Side-chain changes in a minibinder designed against a phage tail assembly protein

The target was a phage tail assembly protein from Microbacteriaceae.

Target sequence: MMEKFHHTLPDGFELVLPRFENVSIGTIRKTRKLSGLDQTFTLLESVMTDEQLEHLDELDKTQFNDLMMAWKDGSDIDLGESTASSTS

Starting binder sequence: SIMERMEELQKQIIAAAENGDYARAYRLIEELKRTKRRGFRRVRRLKRRLRRLRRRRENPALQIELQDEIDDLQMIIFSVWLLLEIIAAEMQ

Backbone model:
């Protein structure tokens, strides 16, 4: 339970992923030659099933970013300044 | 643009590390962290502006443009964070 990240997608599908801090370094290193979106999607493809990827592909950019920020929040988020601030 | 600078820095860092030029890689990493902070602050500013427009029901074309820029910045910022995690693991 504590080892899995849970997120309900807008279509109602329950997405279950390993928490980001539990993703292996080897998995993360597979993306080291990539940058930008290629890096992000390659990482996701390595930790998601085909069914999960089908639901991921239905998200718009805003919904995708909401998922990514939620997943990252389950790990050490250090963006430098206004951490934990809910304001804009 | 901030987005273009972040992407360029990522490529330069990867290249410097592959060539063993770690002094350059470290300098570029610090610049990337600074640029990421600028990008994050821009995201916050754009979100505030977008909320005001939505509340007032003003300028729907601009609302779409702001949402697009917010989304693009956030996607790049996440990829920067991911690269920095990889680099921390590799450059001990």
């Amino acid at each position: 339970m504590m080892e899995k990240f849970h997120h309900t997608l807008p279509d109602g599908f329950e997405l279950v992923l390993p928490r980001f801090e539990n993703v292996s370094i080897g998995t993360i290193r597979k993306t080291r030659k990539l940058s930008g979106l290629d890096q992000t999607f390659t990482l996701l493809e390595s930790v998601m099933t085909d069914e999960q990827l089908e639901h991921l592909d239905e998200l718009d950019k805003t919904q995708f970013n909401d998922l990514m920020m939620a997943w990252k929040d389950g790990s050490d988020i250090d963006l430098g300044e206004s951490t934990a601030s809910s304001t804009s | 643009s901030i987005m273009e600078r972040m992407e360029e820095l990522q490529k330069q860092i990867i290249a410097a590390a592959e060539n063993g030029d770690y002094a350059r890689a470290y300098r570029l990493i610090e610049e990337l962290k600074r640029t990421k902070r600028r990008g994050f602050r821009r995201v916050r500013r754009l979100k505030r502006r977008l909320r005001r427009l939505r509340r007032r029901r003003e300028n729907p074309a601009l609302q779409i443009e702001l949402q697009d820029e917010i989304d693009d910045l956030q996607m790049i910022i996440f990829s920067v964070w991911l690269l920095l995690e990889i680099i921390a693991a590799e450059m001990q």

All structures and outcomes below were computed by a model that predicts and scores interfaces, and none was confirmed by experiment.

1. The change p.Leu82Tyr, in the binder's third helix, weakened predicted binding. Leucine had rested against target Phe20, Gln39 and Leu43, whereas the tyrosine variant could not be placed reliably. This largely nonpolar patch may suit leucine better than a larger ring with a polar hydroxyl. The starting design remained the current lead.

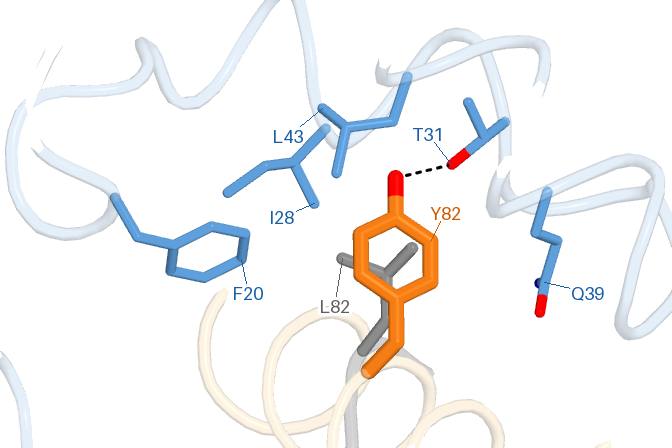
The change p.Leu82Tyr, with the old side chain in gray, the new one in orange, and target residues including Phe20, Gln39 and Leu43 in blue. Each close-up shows one of several predicted models, with close polar atoms joined by dashes; some don't hold up in repeat predictions, and the text doesn't count them.

2. With p.Ile87Lys, the modelled interface improved greatly. Isoleucine, near the end of the third helix, had lacked a consistent partner, but lysine donated a hydrogen bond to the backbone of target Arg32. That bond apparently outweighed the loss of packing and a salt bridge between binder Glu90 and target Arg29. The variant became the current lead.

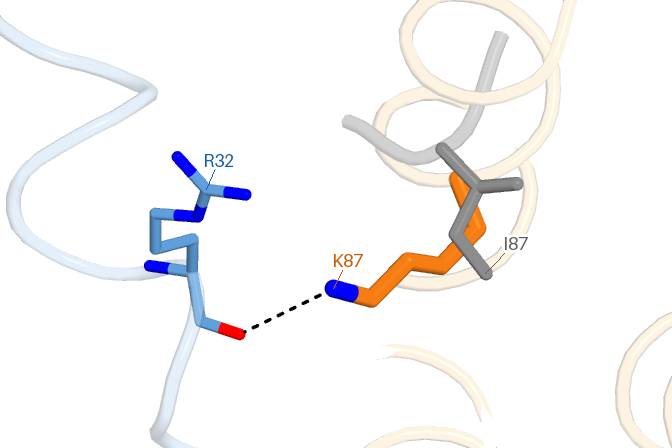
The change p.Ile87Lys beside target Arg32.

3. The pair p.Asp71Glu/p.Ser79Thr left predicted binding about the same and was not kept. Glu71 preserved the hydrogen bonds to target Thr62 and Asn65 but no longer lay against Lys61, while threonine met target Gly36 as serine had. Nearby contacts were both gained and lost, so these conservative changes seemed tolerable together, although their separate effects were unknown.

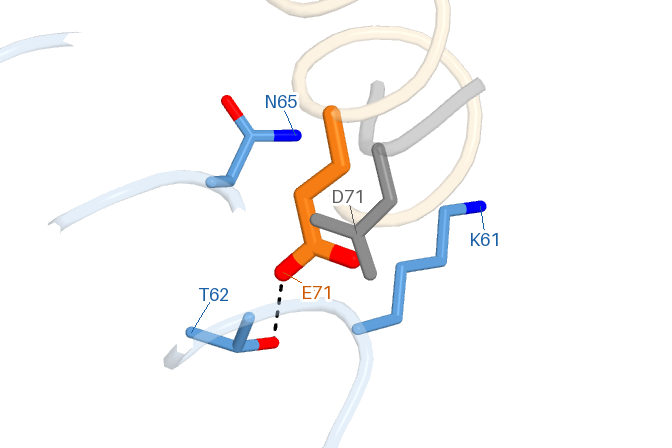
The change p.Asp71Glu with target Lys61, Thr62 and Asn65.

4. By the score, p.Gln74Leu was roughly level with the current lead, which stayed in place. Both side chains leaned on target Asn65 from the third helix, suggesting that this contact did not need the glutamine amide.

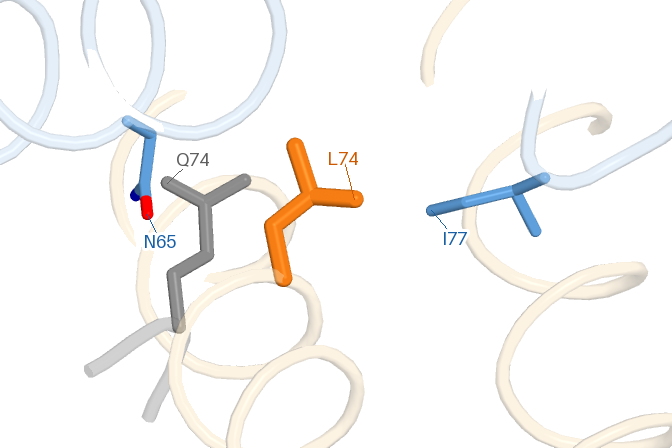
The change p.Gln74Leu with target Asn65 and Ile77.

5. In the first helix, p.Gln10Met made the design less likely to bind, by the model, and was set aside. Glutamine had touched target Ser35 and hydrogen-bonded to the backbone of Gly36. Methionine, whose side chain cannot donate such a bond, held no lasting contact. Binder Ser79 bonded to that backbone instead, apparently without making up the loss.

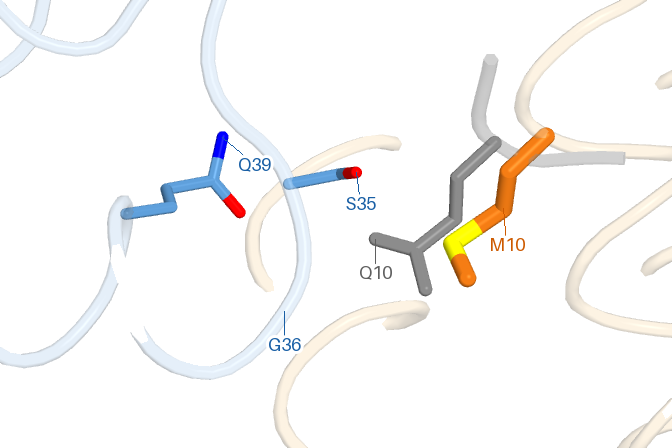
The change p.Gln10Met near target Ser35, Gly36 and Gln39.

6. The trial of p.Leu83Tyr produced no appreciable difference in predicted binding. Leucine had only grazed target Leu34, Ser35 and Gln39. Tyrosine settled against Ser35, and binder Leu82 reached target Thr40, but the added contact brought no clear benefit. The current lead kept its leucine.

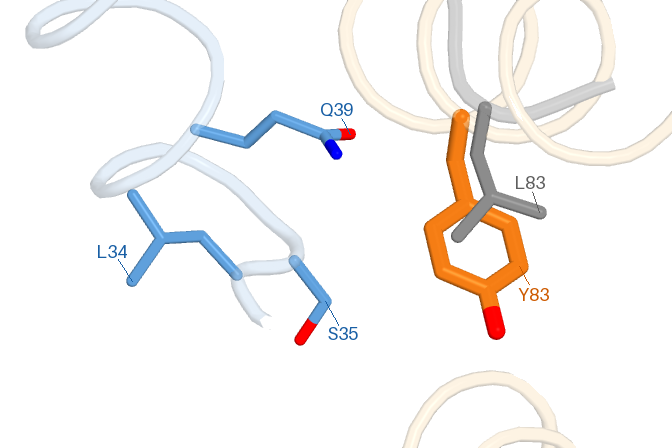
The change p.Leu83Tyr with target Leu34, Ser35 and Gln39.

7. Under p.Phe78Ile/p.Leu82Tyr, the modelled interface deteriorated sharply, and neither change was kept. Binder Phe78 had contacted target Thr40, Met68 and Lys72, whereas isoleucine met Asn65, Met68 and Met69. Tyr82 retained target Phe20 and Leu43 but exchanged Gln39 for Met68 and Trp71. Removing one ring and adding another a helical turn away probably disturbed the hydrophobic fit, though the trial did not isolate the part played by Ile78.

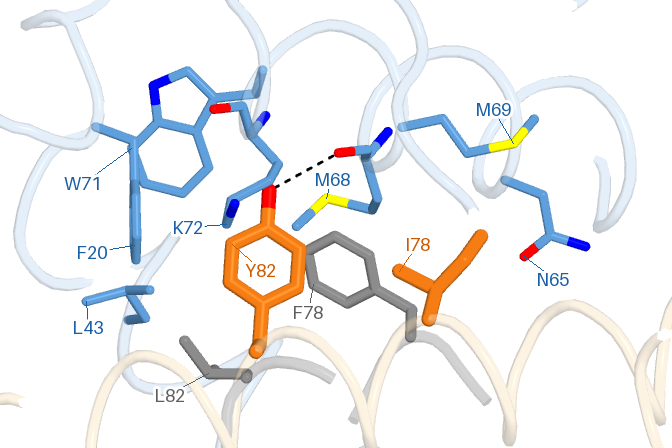
The changes p.Phe78Ile/p.Leu82Tyr among target Phe20, Leu43, Asn65, Met68, Met69, Trp71 and Lys72.

8. The p.Asp71Ala variant was inferior by the score and was dropped. Alanine still touched target Lys61 and kept the backbone hydrogen bond with Asn65, but it lost aspartate's packing and hydrogen bond to Thr62. Binder Gln67 also lost its bond to that threonine, while Glu90 gained contact with target Arg32. Since glutamate had been tolerated in trial 3, a hydrogen-bond acceptor seemed useful here.

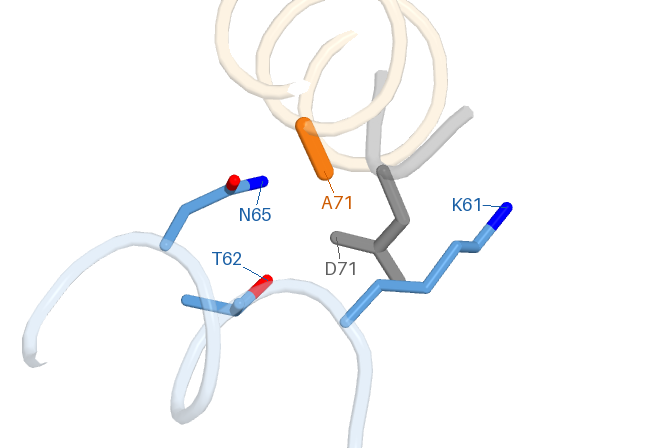
The change p.Asp71Ala beside target Lys61, Thr62 and Asn65.

9. Predicted binding after p.Ile14Val was much stronger, and this variant became the current lead. Isoleucine had reached from the first helix to target loop residues Lys33 and Ser35; valine, one carbon smaller, touched only Lys33. Meanwhile binder Leu82, Leu83 and Glu85 gained contacts with target Thr40, Ser35 and Phe20, respectively. Less bulk against the loop may have let the third helix seat more closely.

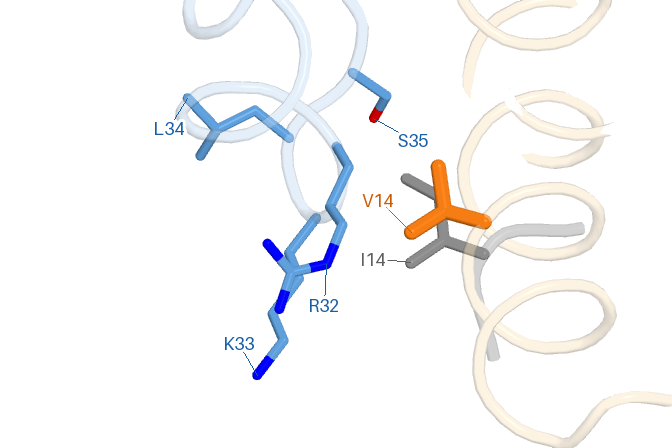
The change p.Ile14Val with target Arg32, Lys33, Leu34 and Ser35.

10. The change p.Ala89Ile made the design more likely to bind, by the model, and was carried forward. Alanine had scarcely reached target Ile28, whereas isoleucine lay against both Ile28 and Phe20, plausibly covering nonpolar surface that a methyl group left open. Elsewhere, binder Glu18 formed a salt bridge with target Lys33, binder Leu83 made a backbone hydrogen bond with target Gln39, and binder Ile86 met target Arg32.

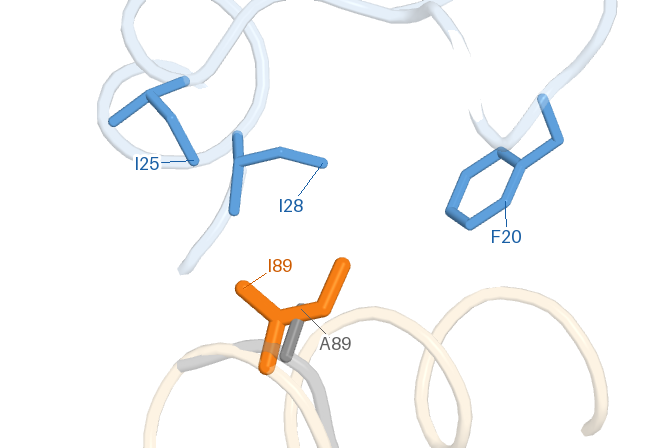
The change p.Ala89Ile near target Phe20, Ile25 and Ile28.

11. The charge reversal p.Arg51Glu was essentially neutral by the score and was not adopted. Neither side chain at this second-helix position engaged the target consistently, which probably explained the indifference to charge.

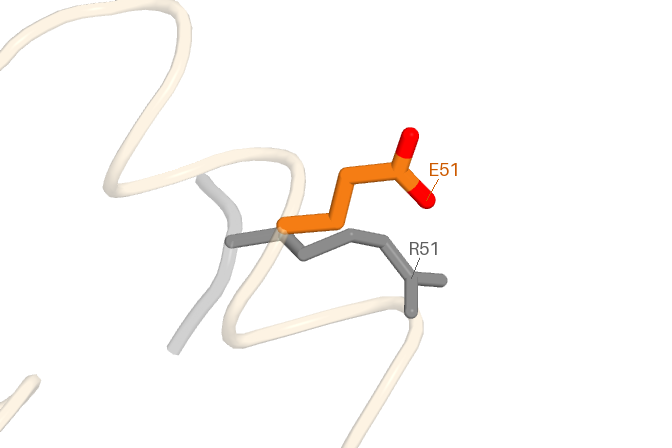
The change p.Arg51Glu, with no target residue near enough to be drawn.

12. With p.Ser79Ile, predicted binding became much weaker, so serine stayed. Isoleucine added target Leu37 to the existing Gly36 contact, but binder Gln10 lost its contact with target Ser35, and the salt bridges from binder Glu18 and Asp68 to target Arg32 and Lys61, respectively, disappeared. Threonine had been accommodated in trial 3, so branching alone was an unlikely cause. The larger, nonpolar isoleucine may have wedged the surfaces apart.

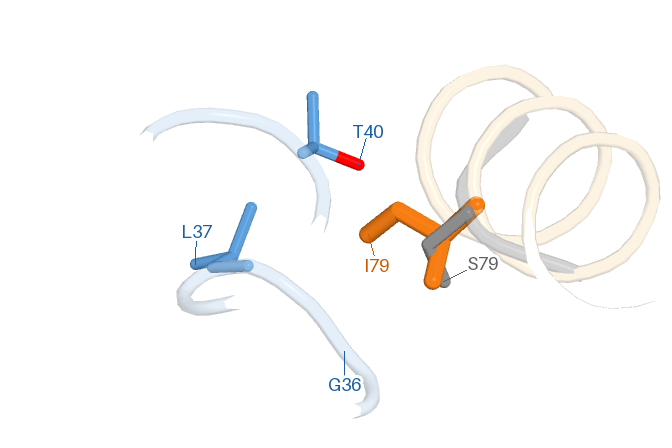
The change p.Ser79Ile with target Gly36, Leu37 and Thr40.

13. The combination p.Lys87Arg/p.Glu90Leu proved superior by the score and became the current lead. Arginine preserved lysine's hydrogen bond to the backbone of target Arg32. Leu90 gave up glutamate's salt bridge with Arg32 but still lay against that residue and also reached target Ile28. Binder Glu18 gained packing with target Arg32 and lost its bridge to Lys33, while binder Gln10 lost target Ser35 and binder Leu83 lost its bond with target Gln39. Wider hydrophobic coverage may have helped, but neither change was tested alone.

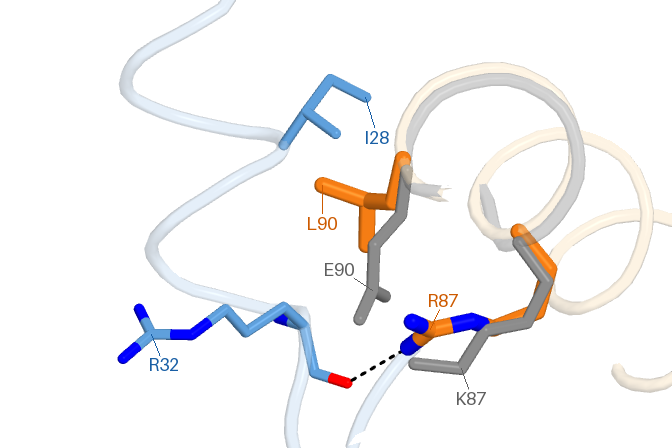
The changes p.Lys87Arg/p.Glu90Leu beside target Ile28 and Arg32.

14. After p.Phe40Ser, the design was about as likely to bind as before, by the model, and the current lead stood. Phenylalanine in the second helix had touched target Thr87, in the terminal loop. Serine found no regular partner, and binder Glu18 lost its packing with target Arg32, so both contacts appeared dispensable.

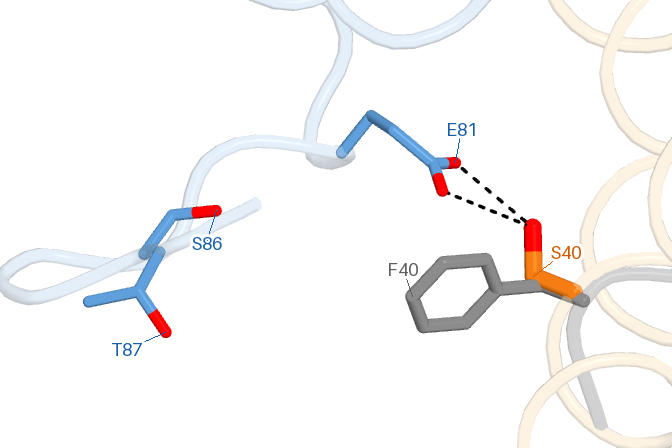
The change p.Phe40Ser with target Glu81, Ser86 and Thr87.

15. The change p.Asp68Met hardly altered predicted binding and was not retained. Aspartate's salt bridge to target Lys61 vanished, methionine made no persistent contact, and binder Phe78 lost touch with target Lys72. The bridge may have been redundant because binder Asp72 could also pair with that Lys61.

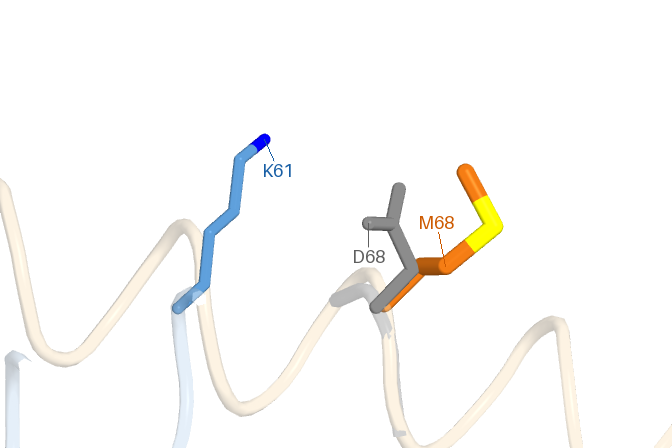
The change p.Asp68Met near target Lys61.

16. The p.Phe40Lys variant was comparable to the current lead by the score and did not replace it. Like serine, lysine gave up the ring's contact with target Thr87 without establishing another, again suggesting that this loop contributed little.

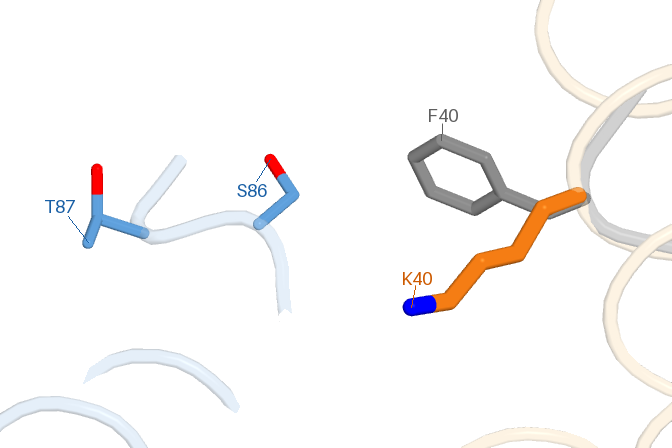
The change p.Phe40Lys with target Ser86 and Thr87.

The best design overall came from trial 13 and differed from the start by p.Ile14Val/p.Ile87Arg/p.Ala89Ile/p.Glu90Leu. Its interface was modelled with confidence, and its predicted binding was much stronger than that of the starting design.

Final binder sequence: SIMERMEELQKQIVAAAENGDYARAYRLIEELKRTKRRGFRRVRRLKRRLRRLRRRRENPALQIELQDEIDDLQMIIFSVWLLLEIRAILMQ

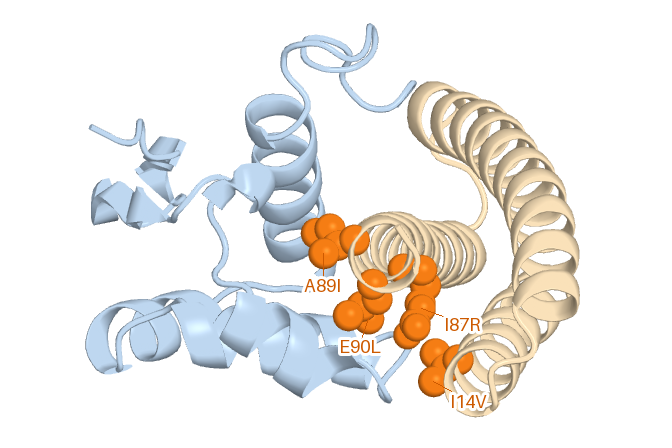
The whole final complex, with the target in pale blue, the binder in pale orange, and side chains that differ from the start as orange spheres.

Against this target, the predictions favored an interface carried mainly by the binder's third helix. Binder Met75, Phe78, Trp81, Leu82 and Ile86 formed a hydrophobic face against target residues including Phe20, Leu37, Leu43, Met68 and Trp71. Aliphatic side chains extended that face over target Ile28: isoleucine at binder position 89 and, in company with Arg87, leucine at 90.

Around this face, the predictions favored long hydrogen-bond donors, glutamine at binder position 10 and lysine or arginine at 87, for the backbone of target Gly36 and Arg32, respectively. They also favored an acceptor at binder position 71 for target Thr62, a compact valine at 14, and a small polar residue at 79 opposite target Gly36. Binder positions 40, 51, 68, 74 and 83 tolerated the replacements tried. The changes to avoid, by the model, were isoleucine at 79, tyrosine at 82 (especially with isoleucine at 78), and removal of the hydrogen-bonding groups at 10 and 71.